The starting design was a 126-residue nanobody (VHH) against a bacterial ASCH domain-containing protein. Nothing was measured experimentally: all structures and binding effects are computational predictions.

Target sequence: MKKIVVRFRAINKDTFRAIHDGVKTVETRAATSKYKSILAGDILVFVCGADRFERMIECVQYFADIPAMLAVISIERIMPGLKTLAEAEKVYHSFPGYKEKIKQFGIVAFELASI

Starting nanobody: QVQLQESGGGLVQAGGSLRLSCAASERSIKYFTVGWFRQGPGKEREFAAAIGGTGRNTYYADSVKGRFTISRDNDKNTVYLQMNSLKPDDTAVYYCAAGIGNPDADLFEEKGYLYWGQGTQVTVSS

Computed backbone of the complex, before any changes:
């Protein structure tokens, strides 16, 4: 069992709260080597400023790209408020280096255990 | 699609106040972080302020901190920027934008935002 810290900048605190409240139930990353050792049963530690909480990873899934992931996982579980593949792609591609990282490595989804 | 429309810009004397509105249509912006950016004459567009979807978290550029207040009314699908103690250096086109925050997002930067308004001119005379 490993604990992996996920830090949110203060400006992103609403997403941190969405995870805390069970609205966002899936966390994702470009599937770089940093994330390939993470397994079901491992713990994500979510941190925003002085606030923190933990969630166990229930399931780890790998996808070749964003369309493949969204064919399986509803976008609302990953990014509450978004509705379309086009919106999701725009968000992921706005992250530094993510378009290229996803193309090279794919995307990993961590389904979080319920509260 | 989210459509954003700014209003409330105009000409004001230094030391004066204006209230900008950013009204969203077609979809609720409840889950969106809304930011205000501004572009002064001959300058690049820069971050001014942002407010999270619940309205509980706000962020300000150092240049406006203490003078500007961002707020939102999700029932009206609208975000406000109250601008007090205005200075000539605040003269700019002000744009609102909506984006989704997550640990990889940089919502201090334009590219972190999905939807943009057309802008409203604020001119502060000395």

Numbering is sequential along each chain and follows no antibody scheme. The nanobody's CDR3 lay across target residues V6, F8, R9, N12 and F95 and reached E87. CDR1 covered the target's P80–K83 loop, and CDR2 met the helix carrying D14 and R17. Binder residues F47, Y59, L107 and F108 clustered around target I11. Each design below was compared with its parent, the best design up to that point.

## Design 1

D106→Y/F108→L/Y115→I replaced a salt bridge to target R9, packing against I11 and a hydrogen bond to E87. The resulting binder was predicted to grip the target far less firmly than the parent. No reliable pose emerged, so the loss could not be traced to any one swap.

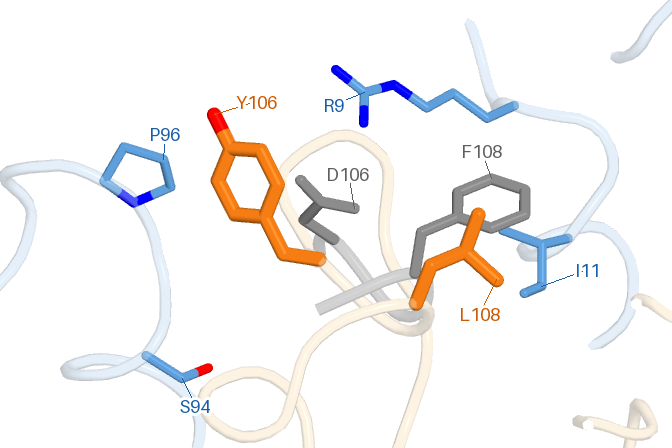
D106→Y and F108→L near target R9 and I11, with old side chains gray, new ones orange and target residues blue. In every panel, a dashed line is a polar contact in that particular model; the description keeps to bonds found in a majority of the models.

## Design 2

G112→N was examined at a CDR3 glycine with no consistent target contact. Predicted binding was greatly diminished. The binder could not be placed with confidence, leaving the cause unexplained.

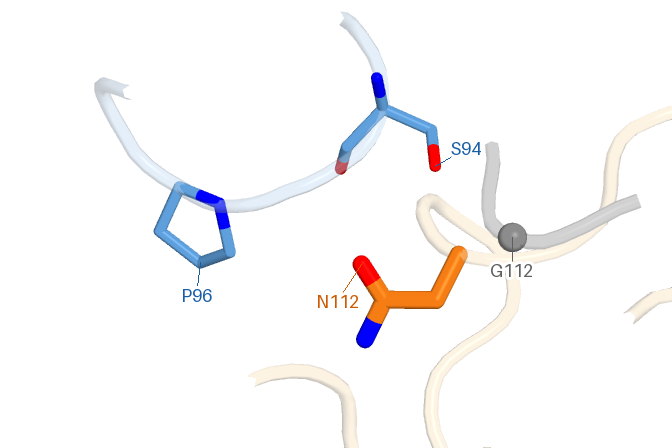
G112→N near target S94 and P96.

## Design 3

A105→S added a hydroxyl to a CDR3 residue whose backbone hydrogen-bonded to target N12. It improved predicted affinity, and this design became the parent. Serine kept the same bond and added none, so its contacts did not explain the gain.

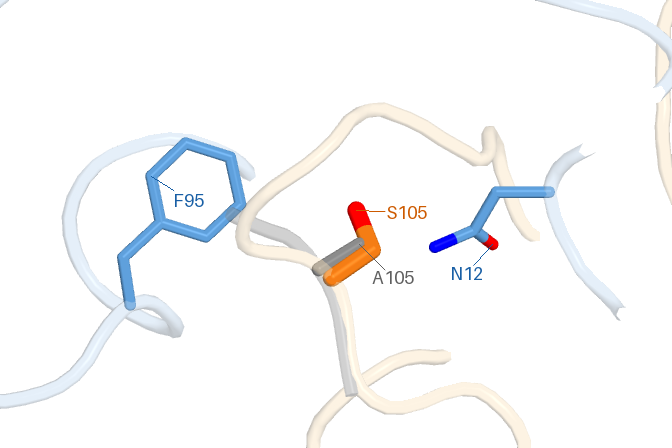
A105→S beside target N12 and F95.

## Design 4

R56→K/Y59→G/S105→D changed residues touching target R17, A10 and I11, and N12, respectively. The modelled grip was far weaker, with no dependable pose. Stripping away the tyrosine ring may have opened the cluster around target I11, though the new charge at binder position 105 could also have mattered.

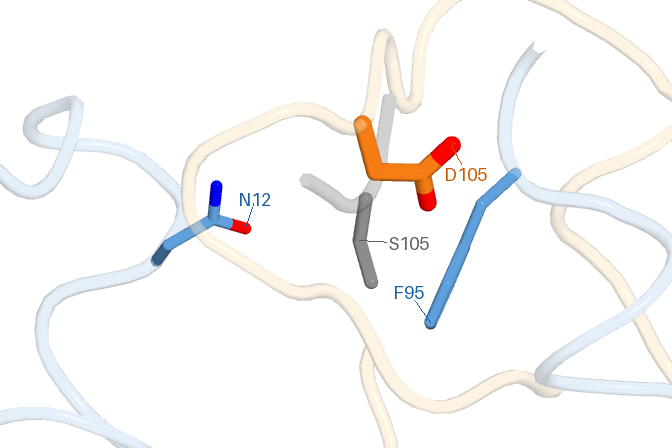
S105→D beside target N12 and F95.

## Design 5

G53→R/F108→M was examined next. The CDR2 glycine had bonded through its backbone to target D14, and the phenylalanine had rested on I11. Computed binding fell sharply. Both new residues kept those partners, but binder Y31, R56 and N57 lost their packing against target P80, R17 and K13. The bulky arginine may have displaced the surrounding loops.

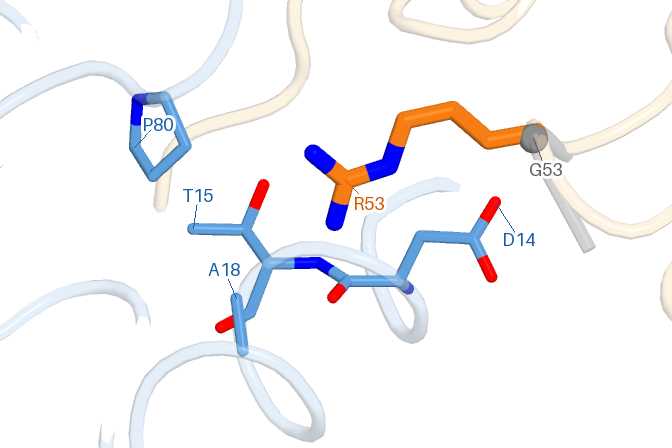
G53→R among target D14, T15, A18 and P80.

## Design 6

G112→N returned, now alongside S105, again replacing a glycine without a regular partner. It greatly weakened predicted affinity. The asparagine only grazed target S94, perhaps too little to repay the loss of glycine's backbone freedom.

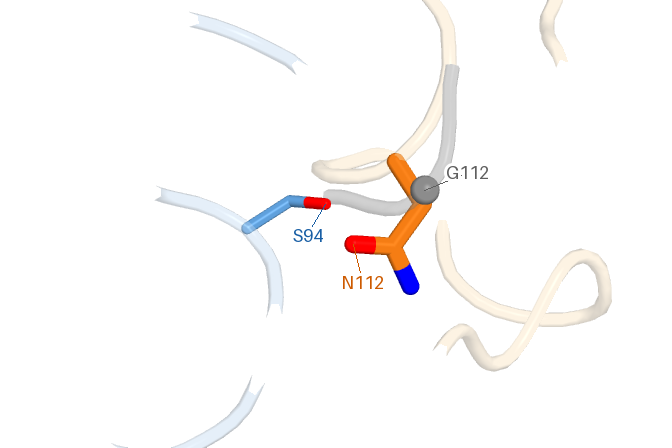
G112→N beside target S94.

## Design 7

N102→Y/D104→F altered two CDR3 residues lying against target F95, the first also backbone-bonded to N12. This binder was expected to hold less firmly than the parent. The tyrosine reached target T15, K24, M79 and V91, and the phenylalanine added R29 and Y98. However, binder P103 left target V6 and binder R56 left target R17, suggesting that fitting the rings disturbed packing elsewhere.

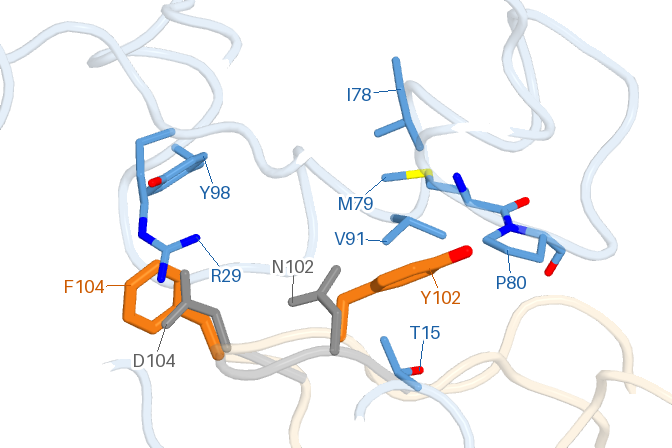
N102→Y and D104→F among target T15, R29, M79, V91 and Y98.

## Design 8

Y31→T/N57→Q/N102→W touched all three CDRs, at contacts with target P80 and G81, K13 and D14, and N12 and F95. Predicted binding was much reduced. Tryptophan gained hydrophobic neighbours, including target I78, M79 and Y92, but threonine lost P80 and glutamine lost the bond to D14. Those losses may have outweighed the added packing.

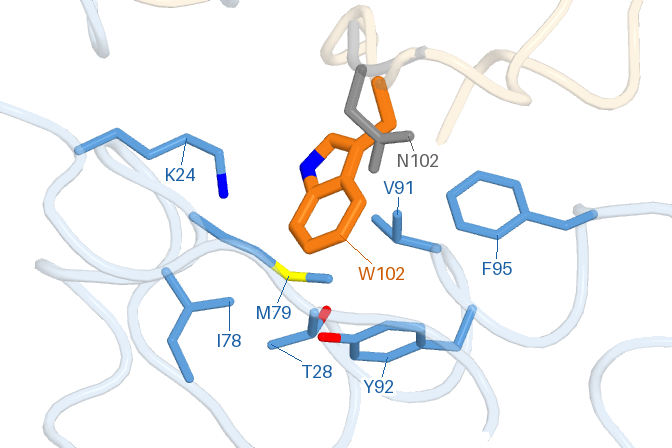
N102→W among target I78, M79, V91, Y92 and F95.

## Design 9

R27→L/S105→F replaced the CDR1 arginine that bonded to target G81 and salt-bridged E87, along with the serine at target N12. The pair severely weakened computed affinity and left the pose uncertain. Leucine cannot make arginine's polar interactions, and phenylalanine may have been too large for its site.

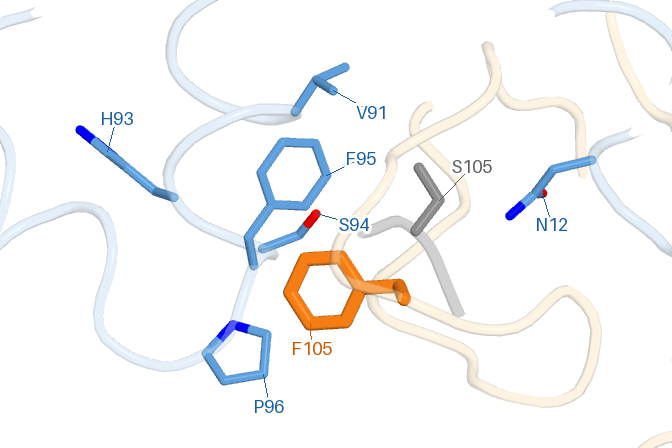
S105→F laid onto the parent's pose, near target N12, S94 and F95.

## Design 10

L107→I/F108→K/Y115→F changed two residues packed against target I11 and the tyrosine bonded to E87. The binder was predicted to grip far less firmly, and no trustworthy pose was found. Plausible costs were a charge in the hydrophobic cluster and the missing tyrosine hydroxyl.

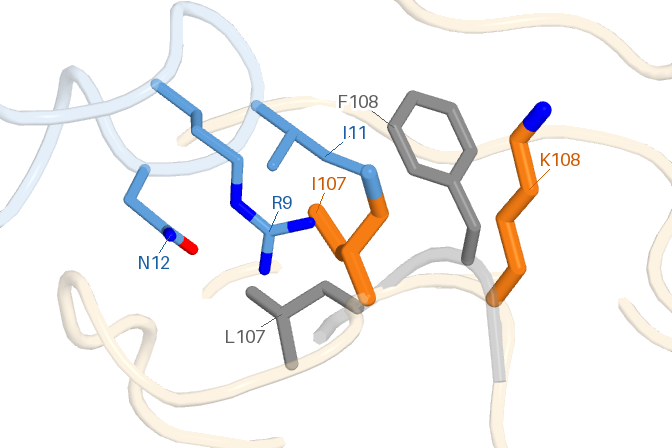
L107→I and F108→K near target R9, I11 and N12.

## Design 11

Y31→R/N102→G was examined at residues resting on target P80 and G81 and on F95, respectively. Modelled binding was diminished. Arginine preserved the tyrosine's contacts, while glycine kept the backbone bond to target N12 but lost F95. That missing packing may have cost more than new contacts elsewhere returned.

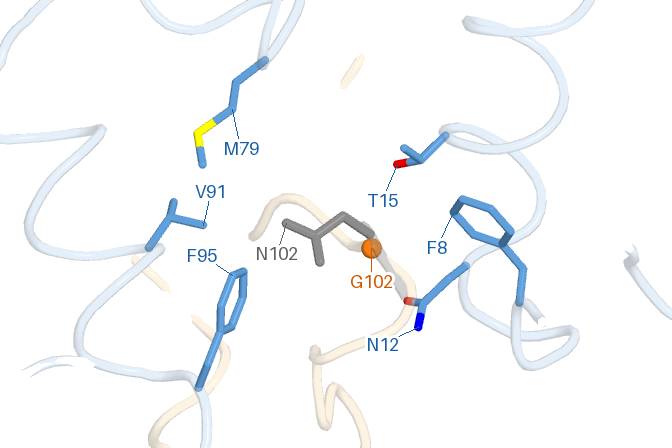
N102→G among target F8, N12, V91 and F95.

## Design 12

T54→I/G55→T changed a loosely engaged part of CDR2, where the threonine only brushed target D14 and R17 and the glycine had no lasting contact. The swaps improved predicted affinity and were carried forward.

I54 packed against target D14, R17 and A18, and T55 against target K13, D14 and R17. Both bonded to D14 through their backbones, and T55 added a side-chain hydrogen bond. Binder R56 also left the like-charged target R17. A closer fit to the helix and less repulsion probably both helped.

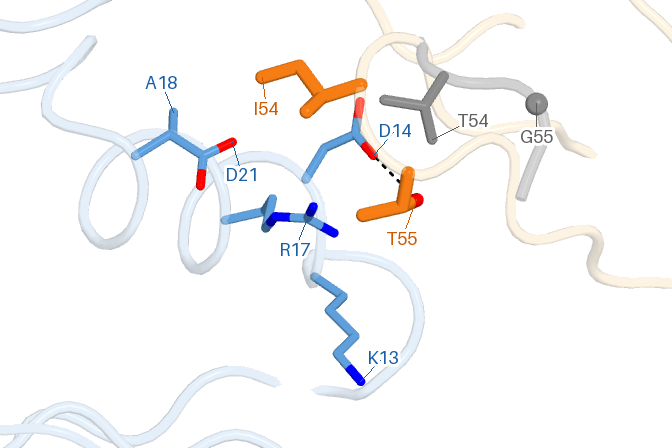
T54→I and G55→T beside target K13, D14, R17 and A18.

## Design 13

R56→Y/N102→H/G112→N replaced an arginine now just skimming target D14, the asparagine at target N12 and F95, and the unengaged glycine. It yielded a binder predicted to grip more firmly, which became the parent.

Y56 and H102 kept their predecessors' contacts. N112 hydrogen-bonded to both the backbone and side chain of target S94, and binder S105 gained a backbone bond to target R9. Since G112→N alone had twice fared badly, the accompanying or inherited swaps may have positioned the loop to use it.

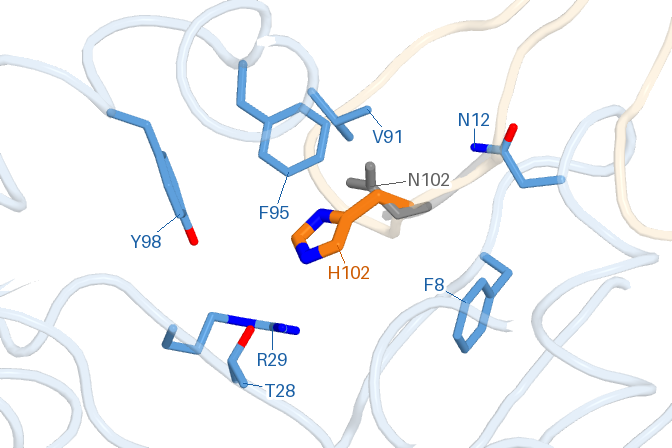
N102→H among target F8, N12, V91 and F95.

## Design 14

I54→V/T55→E/H102→Y altered two residues on the target's D14 helix and the histidine against target F95. Predicted binding dropped steeply. Valine lost target A18, and glutamate traded the hydrogen bonds to D14 for salt bridges with K13 and R17, apparently a poor exchange. Tyrosine reached target M79 while neighbouring CDR3 residues lost contacts with target Y98 and R9, so it may have contributed too.

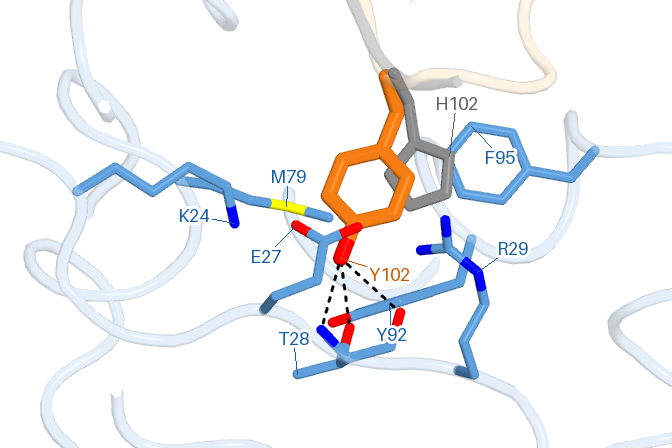
H102→Y among target K24, M79, Y92 and F95.

## Design 15

R27→K/Y59→N/D106→P changed residues touching target G81, K83 and E87, then A10 and I11, and lastly R9. It weakened computed affinity. Lysine kept the salt bridge but lost target K83, asparagine kept only I11, and proline stayed on R9. Binder N57 took over the bond to target A10, but binder D104 left target F95 and Y98, possibly because proline reshaped CDR3.

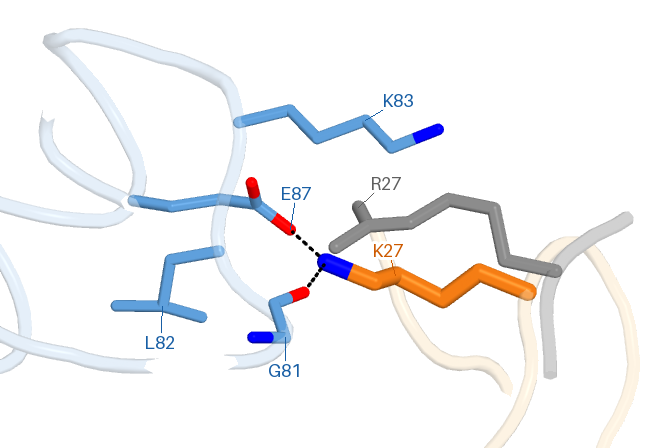
R27→K near target G81, K83 and E87.

## What the predictions favor

Design 13 was the best overall, with far better predicted binding than the start. It carried T54→I/G55→T/R56→Y/N102→H/A105→S/G112→N.

Final sequence: QVQLQESGGGLVQAGGSLRLSCAASERSIKYFTVGWFRQGPGKEREFAAAIGGITYNTYYADSVKGRFTISRDNDKNTVYLQMNSLKPDDTAVYYCAAGIGHPDSDLFEEKNYLYWGQGTQVTVSS

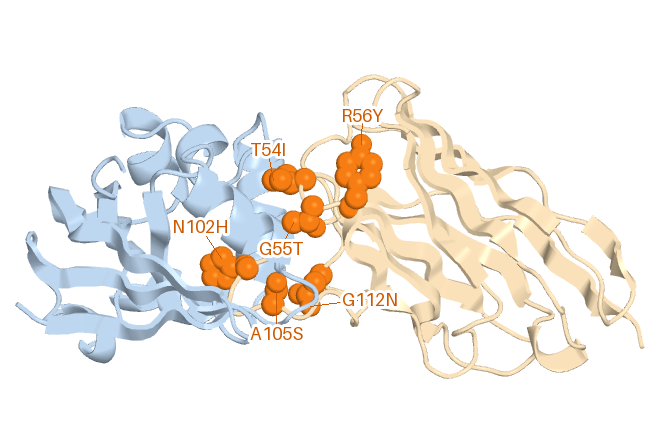
The final complex, with the target pale blue, the binder pale orange and side chains changed from the start as orange spheres.

The predictions favor a CDR2 fitted closely to the target's D14 helix, with glycine at binder position 53, isoleucine at 54 and a hydrogen-bonding threonine at 55. They also favor keeping hydrophobic F47, Y59, L107 and F108 around target I11, and binder R27 and Y115 paired with target E87. In CDR3, they favor a medium-sized polar residue at 102 against target F95 and a small serine at 105. Asparagine at 112 appeared useful only when it could bond to target S94.

Choices to avoid appear to be tyrosine, tryptophan or glycine at 102, bulk or charge at 53 and 105, and a thinner or charged cluster around target I11. Most of these swaps came in groups, so their individual effects remain inferences.